# Reshaping a nanobody against a phosphopantetheine binding protein

The target is a phosphopantetheine binding protein from Pseudomonadota. All structures and binding effects described here come from computation, not from experiment.

Target sequence: MNTTTVNQARDIVKKSIIDVLEIEEINNNDDFFNVGGCSLTALDVIEKINEQTGKKIPLREFLSDPTPDALAEILCDMKQ

Starting nanobody: QVQLVESGGGLVQAGGSLRLSCAASGSVSGIRIMGWYRQAPGKERELVAAILISTGRMYYADSVKGRFTISRDNAKNTVYLQMNSLKPEDTAVYYCAAGVKGDGKEYWGQGTQVTVSS

Computed backbone of the complex, before any changes:
Amino acid sequence: MNTTTVNQARDIVKKSIIDVLEIEEINNNDDFFNVGGCSLTALDVIEKINEQTGKKIPLREFLSDPTPDALAEILCDMKQ
Amino acid sequence: QVQLVESGGGLVQAGGSLRLSCAASGSVSGIRIMGWYRQAPGKERELVAAILISTGRMYYADSVKGRFTISRDNAKNTVYLQMNSLKPEDTAVYYCAAGVKGDGKEYWGQGTQVTVSS
């Protein structure tokens, strides 16, 4: 149950980052900024995640630990 | 591929207003998001406001909410930052930036100085 939900959230996060940054891949613990992200593109990723999940991560939380693992946990803890 | 040119900066008294413009040219059809950063002397650059091109959704930093408004003129590929109730702490170089589909980095303008005197 938890594993499937977190895995789904993580996949959505990773695909959103890959799509926005047009990179080939991102690892679960890769920092968004180390793979070419910035504050402006973080907002773009947040919106793509919102479109797919109905959940809008606050920018402040995104920036605090911007890895697929951390963002997936935030998504699983949020209510729609 | 994308060039961004800011204008509208200057010197203004506290409580006054300025309107910044950022005109985009080049390969503009791929722009997904535009926004404004600012950098005061000795401080890190911070995102002030942004607008997502496809949805029109807007972001504002807490420090400028209610005072600054970002808007877009689609016909001219131009975004504006209307800055009202200006404070000395708003003094900074303001940079326009854009995120473009197919490019993981931001495009930047040259910056425009805004100075707010007390």

Residues are numbered sequentially along each chain, without an antibody numbering scheme.

The nanobody sits against the target's helical stretch from S39 to E47. In CDR1, R32 forms a salt bridge with target D44, and I33 packs against target L40 and L43. In CDR2, L52, R57 and Y59 cover target L43, D44, E47 and L59. Framework residues Y37 and L47 rest on target S39, while CDR3 reaches target E22, C38 and L40.

Each trial makes swaps in the template, the best design so far, and is compared with it.

## R32K, L52F and G99Q

Binder R32 touches target V20 and D44, L52 lies against target D44 and E47, and G99 grazes target L40. With R32K, L52F and G99Q installed, the nanobody is predicted to be a superior binder and becomes the template.

K32 keeps the salt bridge but leaves V20 and sits near the like-charged target K48. F52 adds target L43, which binder I33 gives up, and Q99 packs against target L40 and T41. Fuller coverage of the helix probably helps, though no single swap can be credited.

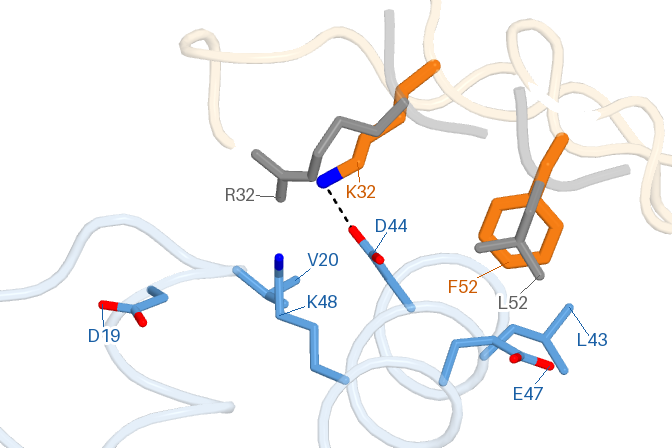
R32K and L52F near target V20, L43, D44, E47 and K48, with old side chains gray, new ones orange and target residues blue. The close-ups each come from a single predicted structure, whose polar contacts are dashed; some don't hold up in repeat predictions, and the text doesn't count them.

## K101Y

Binder K101, in CDR3, has no lasting contact with the target. For K101Y, the computed verdict is neutral, so the template stays.

The tyrosine only brushes target E22, and binder I33 picks up target D44. The ring apparently finds little to lie against.

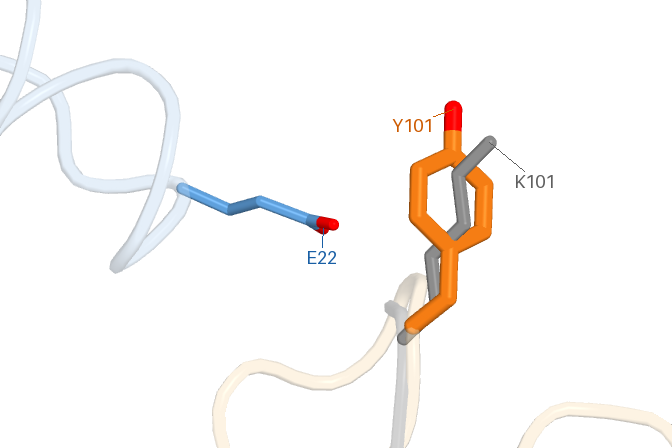
K101Y beside target E22.

## I33F, A50M and F52Y

Binder I33 rests on target L40, A50 skims target L40 and L43, and F52 spans target L43, D44 and E47. What I33F, A50M and F52Y do is sharply reduce predicted binding.

No reliable pose emerges, and the template stands. All three side chains grow, so crowding is one possible cause.

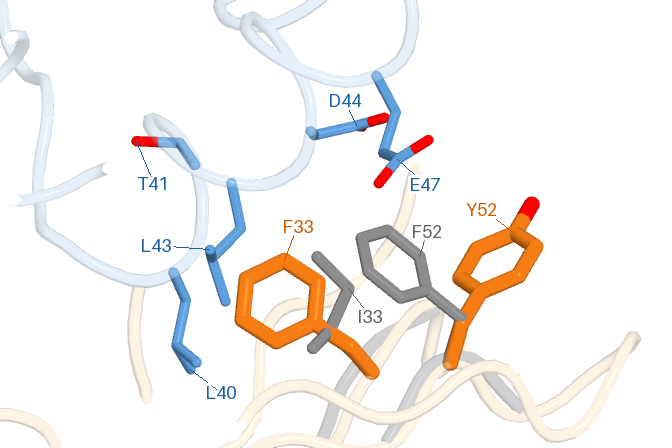
F52Y and I33F, overlaid on the template's pose, with target L40, L43, D44 and E47.

## I33A and R57K

Binder I33 packs against target L40, and R57 both packs and forms a salt bridge with target E47. With I33A and R57K, the nanobody is expected to be an inferior binder, and both are dropped.

A33 hardly reaches L40. K57 keeps the bridge but loses the packing and lies near target K56, while binder K32 stops packing against target D44. Thinner hydrophobic contact is a plausible cause, but the swaps are not separated.

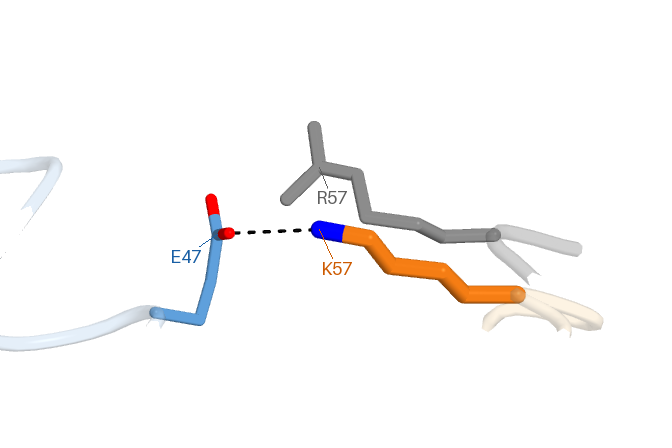
R57K beside target E47.

## F52Y

Binder F52 lies across target L43, D44 and E47. For F52Y alone, the predicted verdict is strongly unfavorable, and the template is unchanged.

One added hydroxyl leaves the complex without a dependable pose. It may lack room, or be buried without a good partner. This swap could by itself explain the result of I33F, A50M and F52Y.

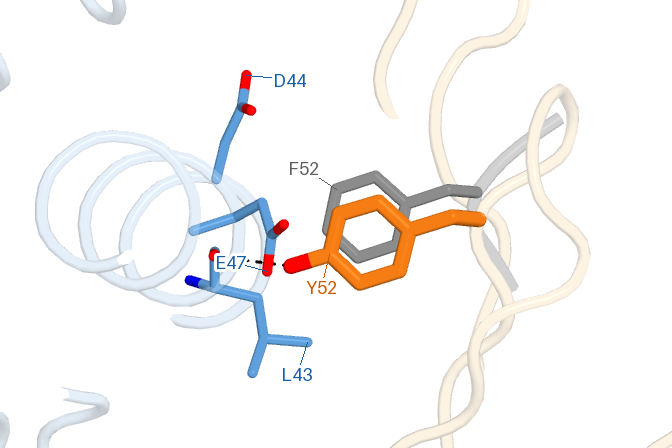
F52Y with target L43, D44 and E47.

## R57T

Binder R57 holds target E47 through packing and a salt bridge. What R57T does is boost predicted binding, giving a new template.

T57 makes only glancing contact with E47, and binder I33 gains target D44. Exposed salt bridges often contribute little, because water competes for both charges. Removing a long, positive side chain from the vicinity of target K56 may outweigh the lost bridge.

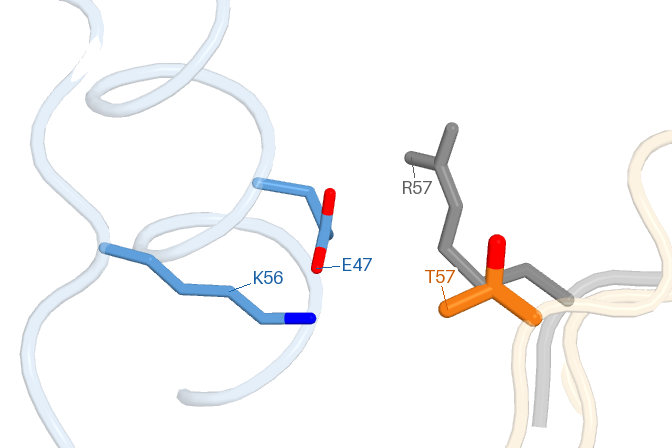
R57T near target E47 and K56.

## F52A, A97I and E106D

Binder F52 covers target L43, D44 and E47, A97 grazes target L40, and E106 packs against target C38 and L40. With F52A, A97I and E106D, the nanobody is modelled as a far inferior binder and is set aside.

Its placement becomes uncertain. Losing the ring is a likely contributor, though extra bulk at 97 or shorter reach at 106 could also matter.

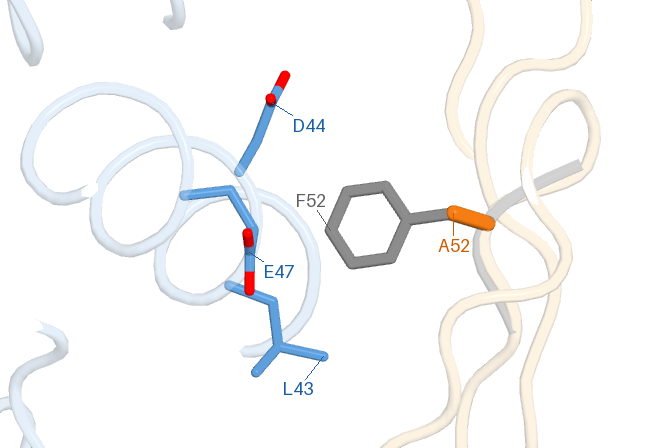
F52A, overlaid on the template's pose, with target L43, D44 and E47.

## Y59R, A97W and E106D

Binder Y59 rests on target L43 and L59, while A97 and E106 border target L40. For Y59R, A97W and E106D, the computed verdict is heavily unfavorable, so none is kept.

No trustworthy pose remains. Arginine brings charge to two leucines, and tryptophan may not fit where alanine does.

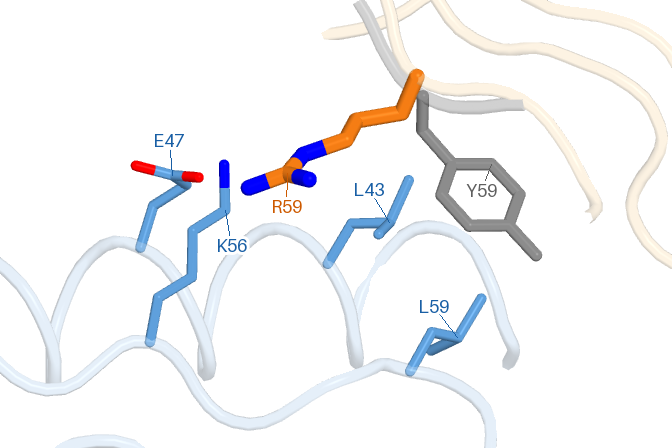
Y59R, overlaid on the template's pose, with target L43, E47, K56 and L59.

## F52H, Y59K, Q99D and D103M

Binder F52 and Y59 share target L43, Q99 meets target L40 and T41, and D103 brushes target E22. What F52H, Y59K, Q99D and D103M do is greatly reduce expected binding, leaving the template in place.

The variant has no convincing pose. Three swaps put more polar or charged groups against leucines, where shedding their water is probably costly.

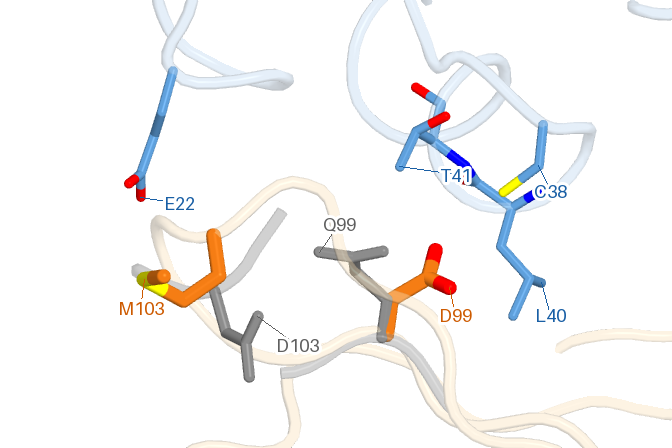
Q99D and D103M, overlaid on the template's pose, with target E22, C38, L40 and T41.

## A50V and G102S

Binder A50 lightly touches target L40 and L43, and G102 lightly touches target E22. With A50V and G102S, the nanobody is predicted to be a much poorer binder, and neither carries forward.

Modelling yields no firm pose. Light contact need not mean spare room: valine may crowd the leucines, or the loop may need glycine's flexibility.

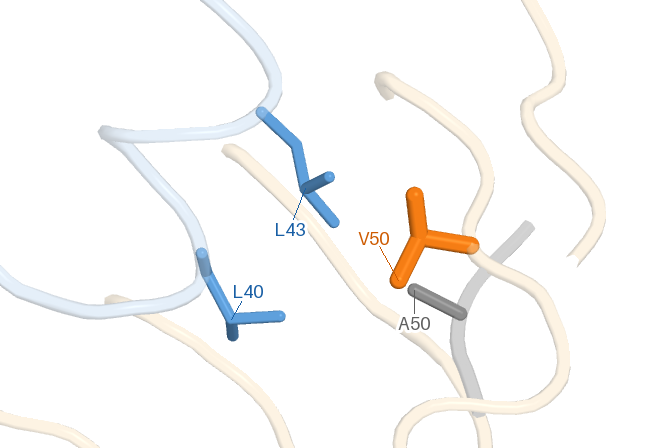
A50V near target L40 and L43.

## G30S, K101P, D103S and K105R

Binder G30, K101 and K105 have no stable target contacts, and D103 skims target E22. For G30S, K101P, D103S and K105R, the predicted verdict is favorable, and all four enter the template.

CDR3 now grips the target's main chain. S103 hydrogen bonds to the backbones of target L21 and V35, while binder G102 and G104 make backbone bonds to target V20 and G36, respectively. P101 grazes target V20 and E22, S30 and R105 make no lasting contact, and binder Y37 loses a bond to target S39. Proline may shape the loop, while serine removes a negative charge near the acidic E22.

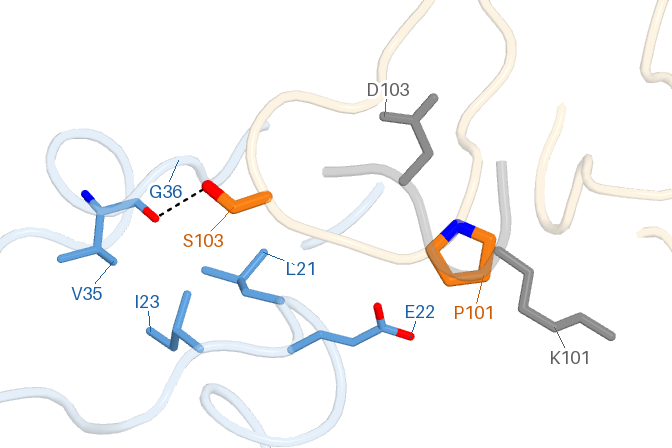
D103S and K101P with target L21, E22, V35 and G36, the old binder overlaid on the new pose.

## I33E, G102Q and G104D

Binder I33 packs against target L40 and D44, and G102 and G104 bond to the target's backbone. What I33E, G102Q and G104D do is severely reduce computed binding, so the template holds.

No pose can be trusted. Glutamate would face a leucine and a like charge, and replacing both glycines may distort the loop.

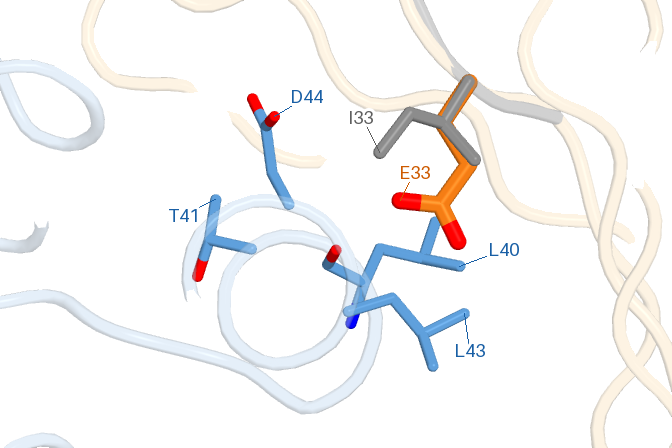
I33E, overlaid on the template's pose, with target L40, T41, L43 and D44.

## Y59F, A97P, G102F and S103D

Binder Y59 contacts target L43 and L59, A97 skims target L40, and G102 and S103 bond to target V20, L21 and V35. With Y59F, A97P, G102F and S103D, the nanobody is expected to be far inferior and is discarded.

The binding position is unresolved. Three swaps could disturb CDR3, so this says little about the mild Y59F.

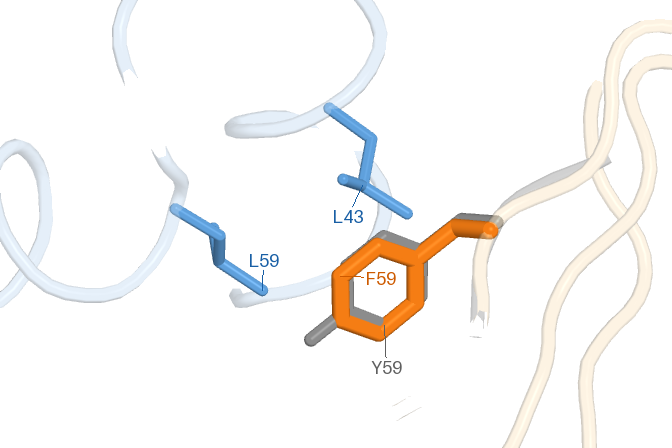
Y59F with target L43 and L59.

## P101K

Binder P101 only brushes target V20 and E22. For P101K, which restores the starting residue, the modelled verdict is unfavorable, and proline stays.

Lysine makes no lasting contact, and binder G102 and S103 lose their bonds to target V20, L21 and V35. Proline therefore seems to work indirectly, restricting the backbone so that its neighbors line up with the target.

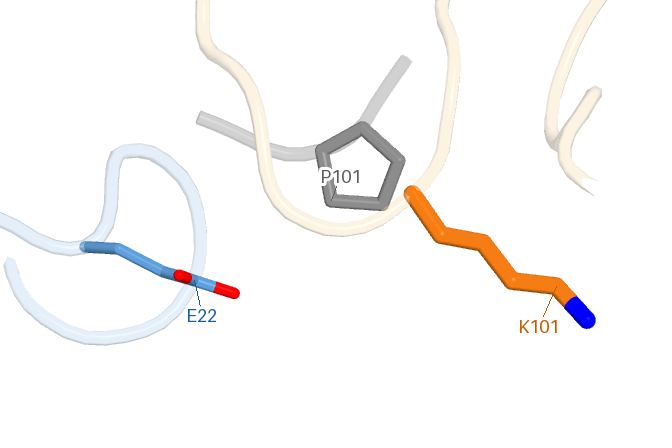
P101K beside target E22.

## I33L and F52T

Binder I33 meets target L40 and D44, and F52 covers target L43, D44 and E47. What I33L and F52T do is cut predicted binding steeply, so neither is adopted.

There is no credible pose. Threonine is probably too small to replace the ring, though I33L may contribute.

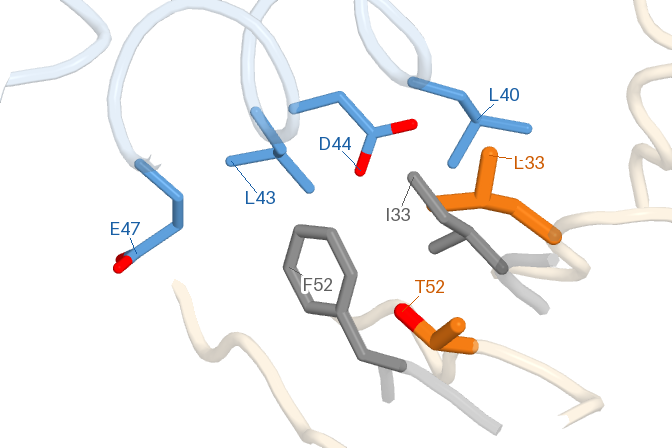
I33L and F52T with target L40, L43, D44 and E47.

## I33L, A98L and Q99N

Binder I33 and Q99 both pack against target L40, which A98 grazes. With I33L, A98L and Q99N, the nanobody is computed to be a far inferior binder, and the template remains.

L33 keeps isoleucine's contacts and L98 still only grazes L40, but the shorter N99 retains just target T41. Binder G102 and S103 lose their hydrogen bonds to the target, suggesting that changes at the base of CDR3 shift its tip.

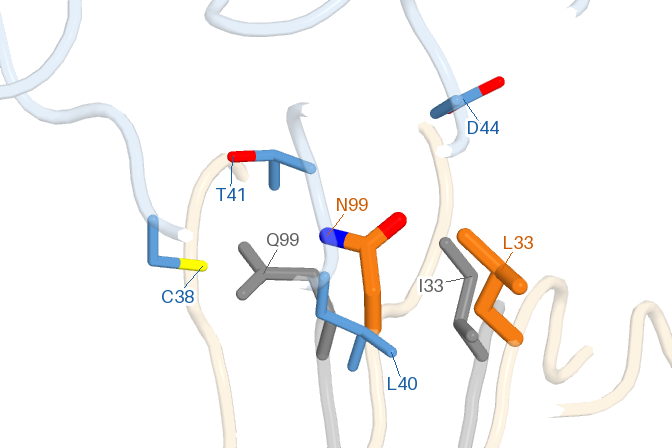
Q99N and I33L with target C38, L40, T41 and D44.

## K32Y and Q99V

Binder K32 forms a salt bridge with target D44 but lies near target K48, and Q99 packs against target L40 and T41. For K32Y and Q99V, the predicted verdict is favorable, making this the template.

Y32 packs against D44 and hydrogen bonds to it, with no charge to repel K48. V99 covers L40 and T41 with a nonpolar side chain. Either change could explain the gain. Binder Y37 regains its bond to target S39, while G102 loses its bond to target V20 and E106 stops packing against L40.

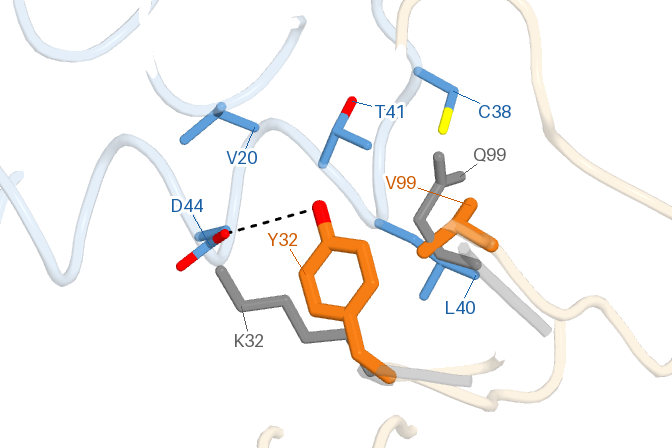
Q99V and K32Y with target V20, L40, T41 and D44.

## F52N and V99T

Binder F52 spans target L43, D44 and E47, and V99 rests on target L40 and T41. What F52N and V99T do is markedly reduce expected binding, and both are rejected.

N52 merely brushes D44, and T99 keeps only L40. Binder E106 returns to L40, but Y37 loses its packing there and its bonds to target S39 and L40. Weaker nonpolar coverage of the helix probably unsettles the framework contacts too.

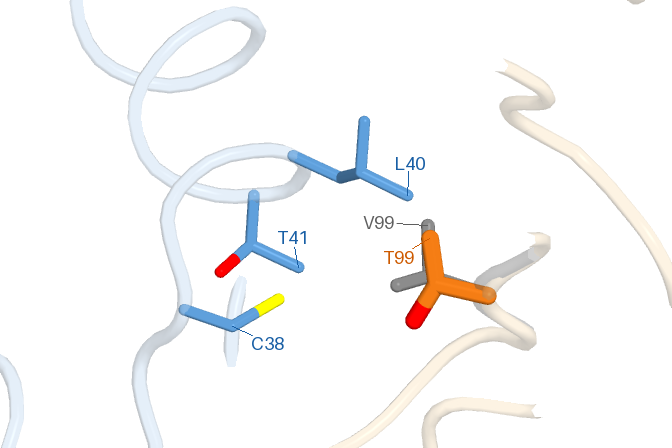
V99T with target C38, L40 and T41.

## The resulting design

The best design overall comes from the K32Y and Q99V trial. Relative to the start, it carries G30S, R32Y, L52F, R57T, G99V, K101P, D103S and K105R. It is predicted to bind far better, with a confidently modelled interface.

Final nanobody: QVQLVESGGGLVQAGGSLRLSCAASGSVSSIYIMGWYRQAPGKERELVAAIFISTGTMYYADSVKGRFTISRDNAKNTVYLQMNSLKPEDTAVYYCAAVVPGSGREYWGQGTQVTVSS

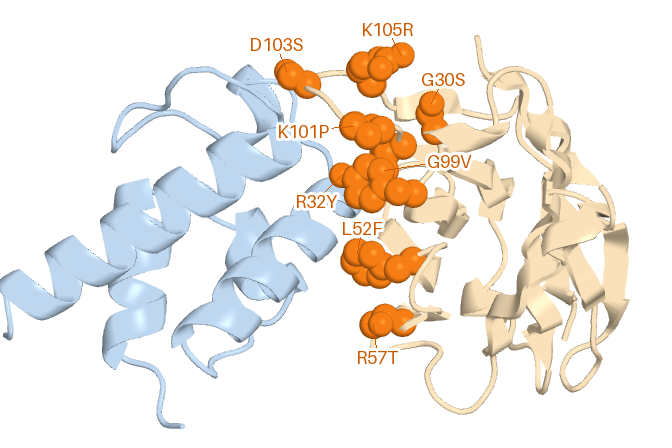
The final complex, with the target pale blue, the binder pale orange and side chains that differ from the start as orange spheres.

## What this target wants

The predictions favor nonpolar and aromatic coverage of target L40, L43 and L59, supplied by binder I33, Y37, L47, F52, Y59 and V99. Phenylalanine at 52 is the clearest preference: every later variant replacing it fares far worse, although only tyrosine is tried alone.

Along the acidic edge of the helix, the predictions do not require salt bridges. Binder Y32 offers target D44 a neutral hydrogen bond, and a small, uncharged threonine is preferred to arginine at 57.

In CDR3, they favor proline at 101, apparently positioning S103 to bond with the backbones of target L21 and V35. Binder G104 bonds to target G36, and E106 packs against target C38.

They disfavor charged groups against the target's leucines, larger residues at binder positions 50, 97 and 98, and replacement of binder G102 or G104. These warnings come from combined swaps, so each is less certain than the evidence at 52, 57 and 101.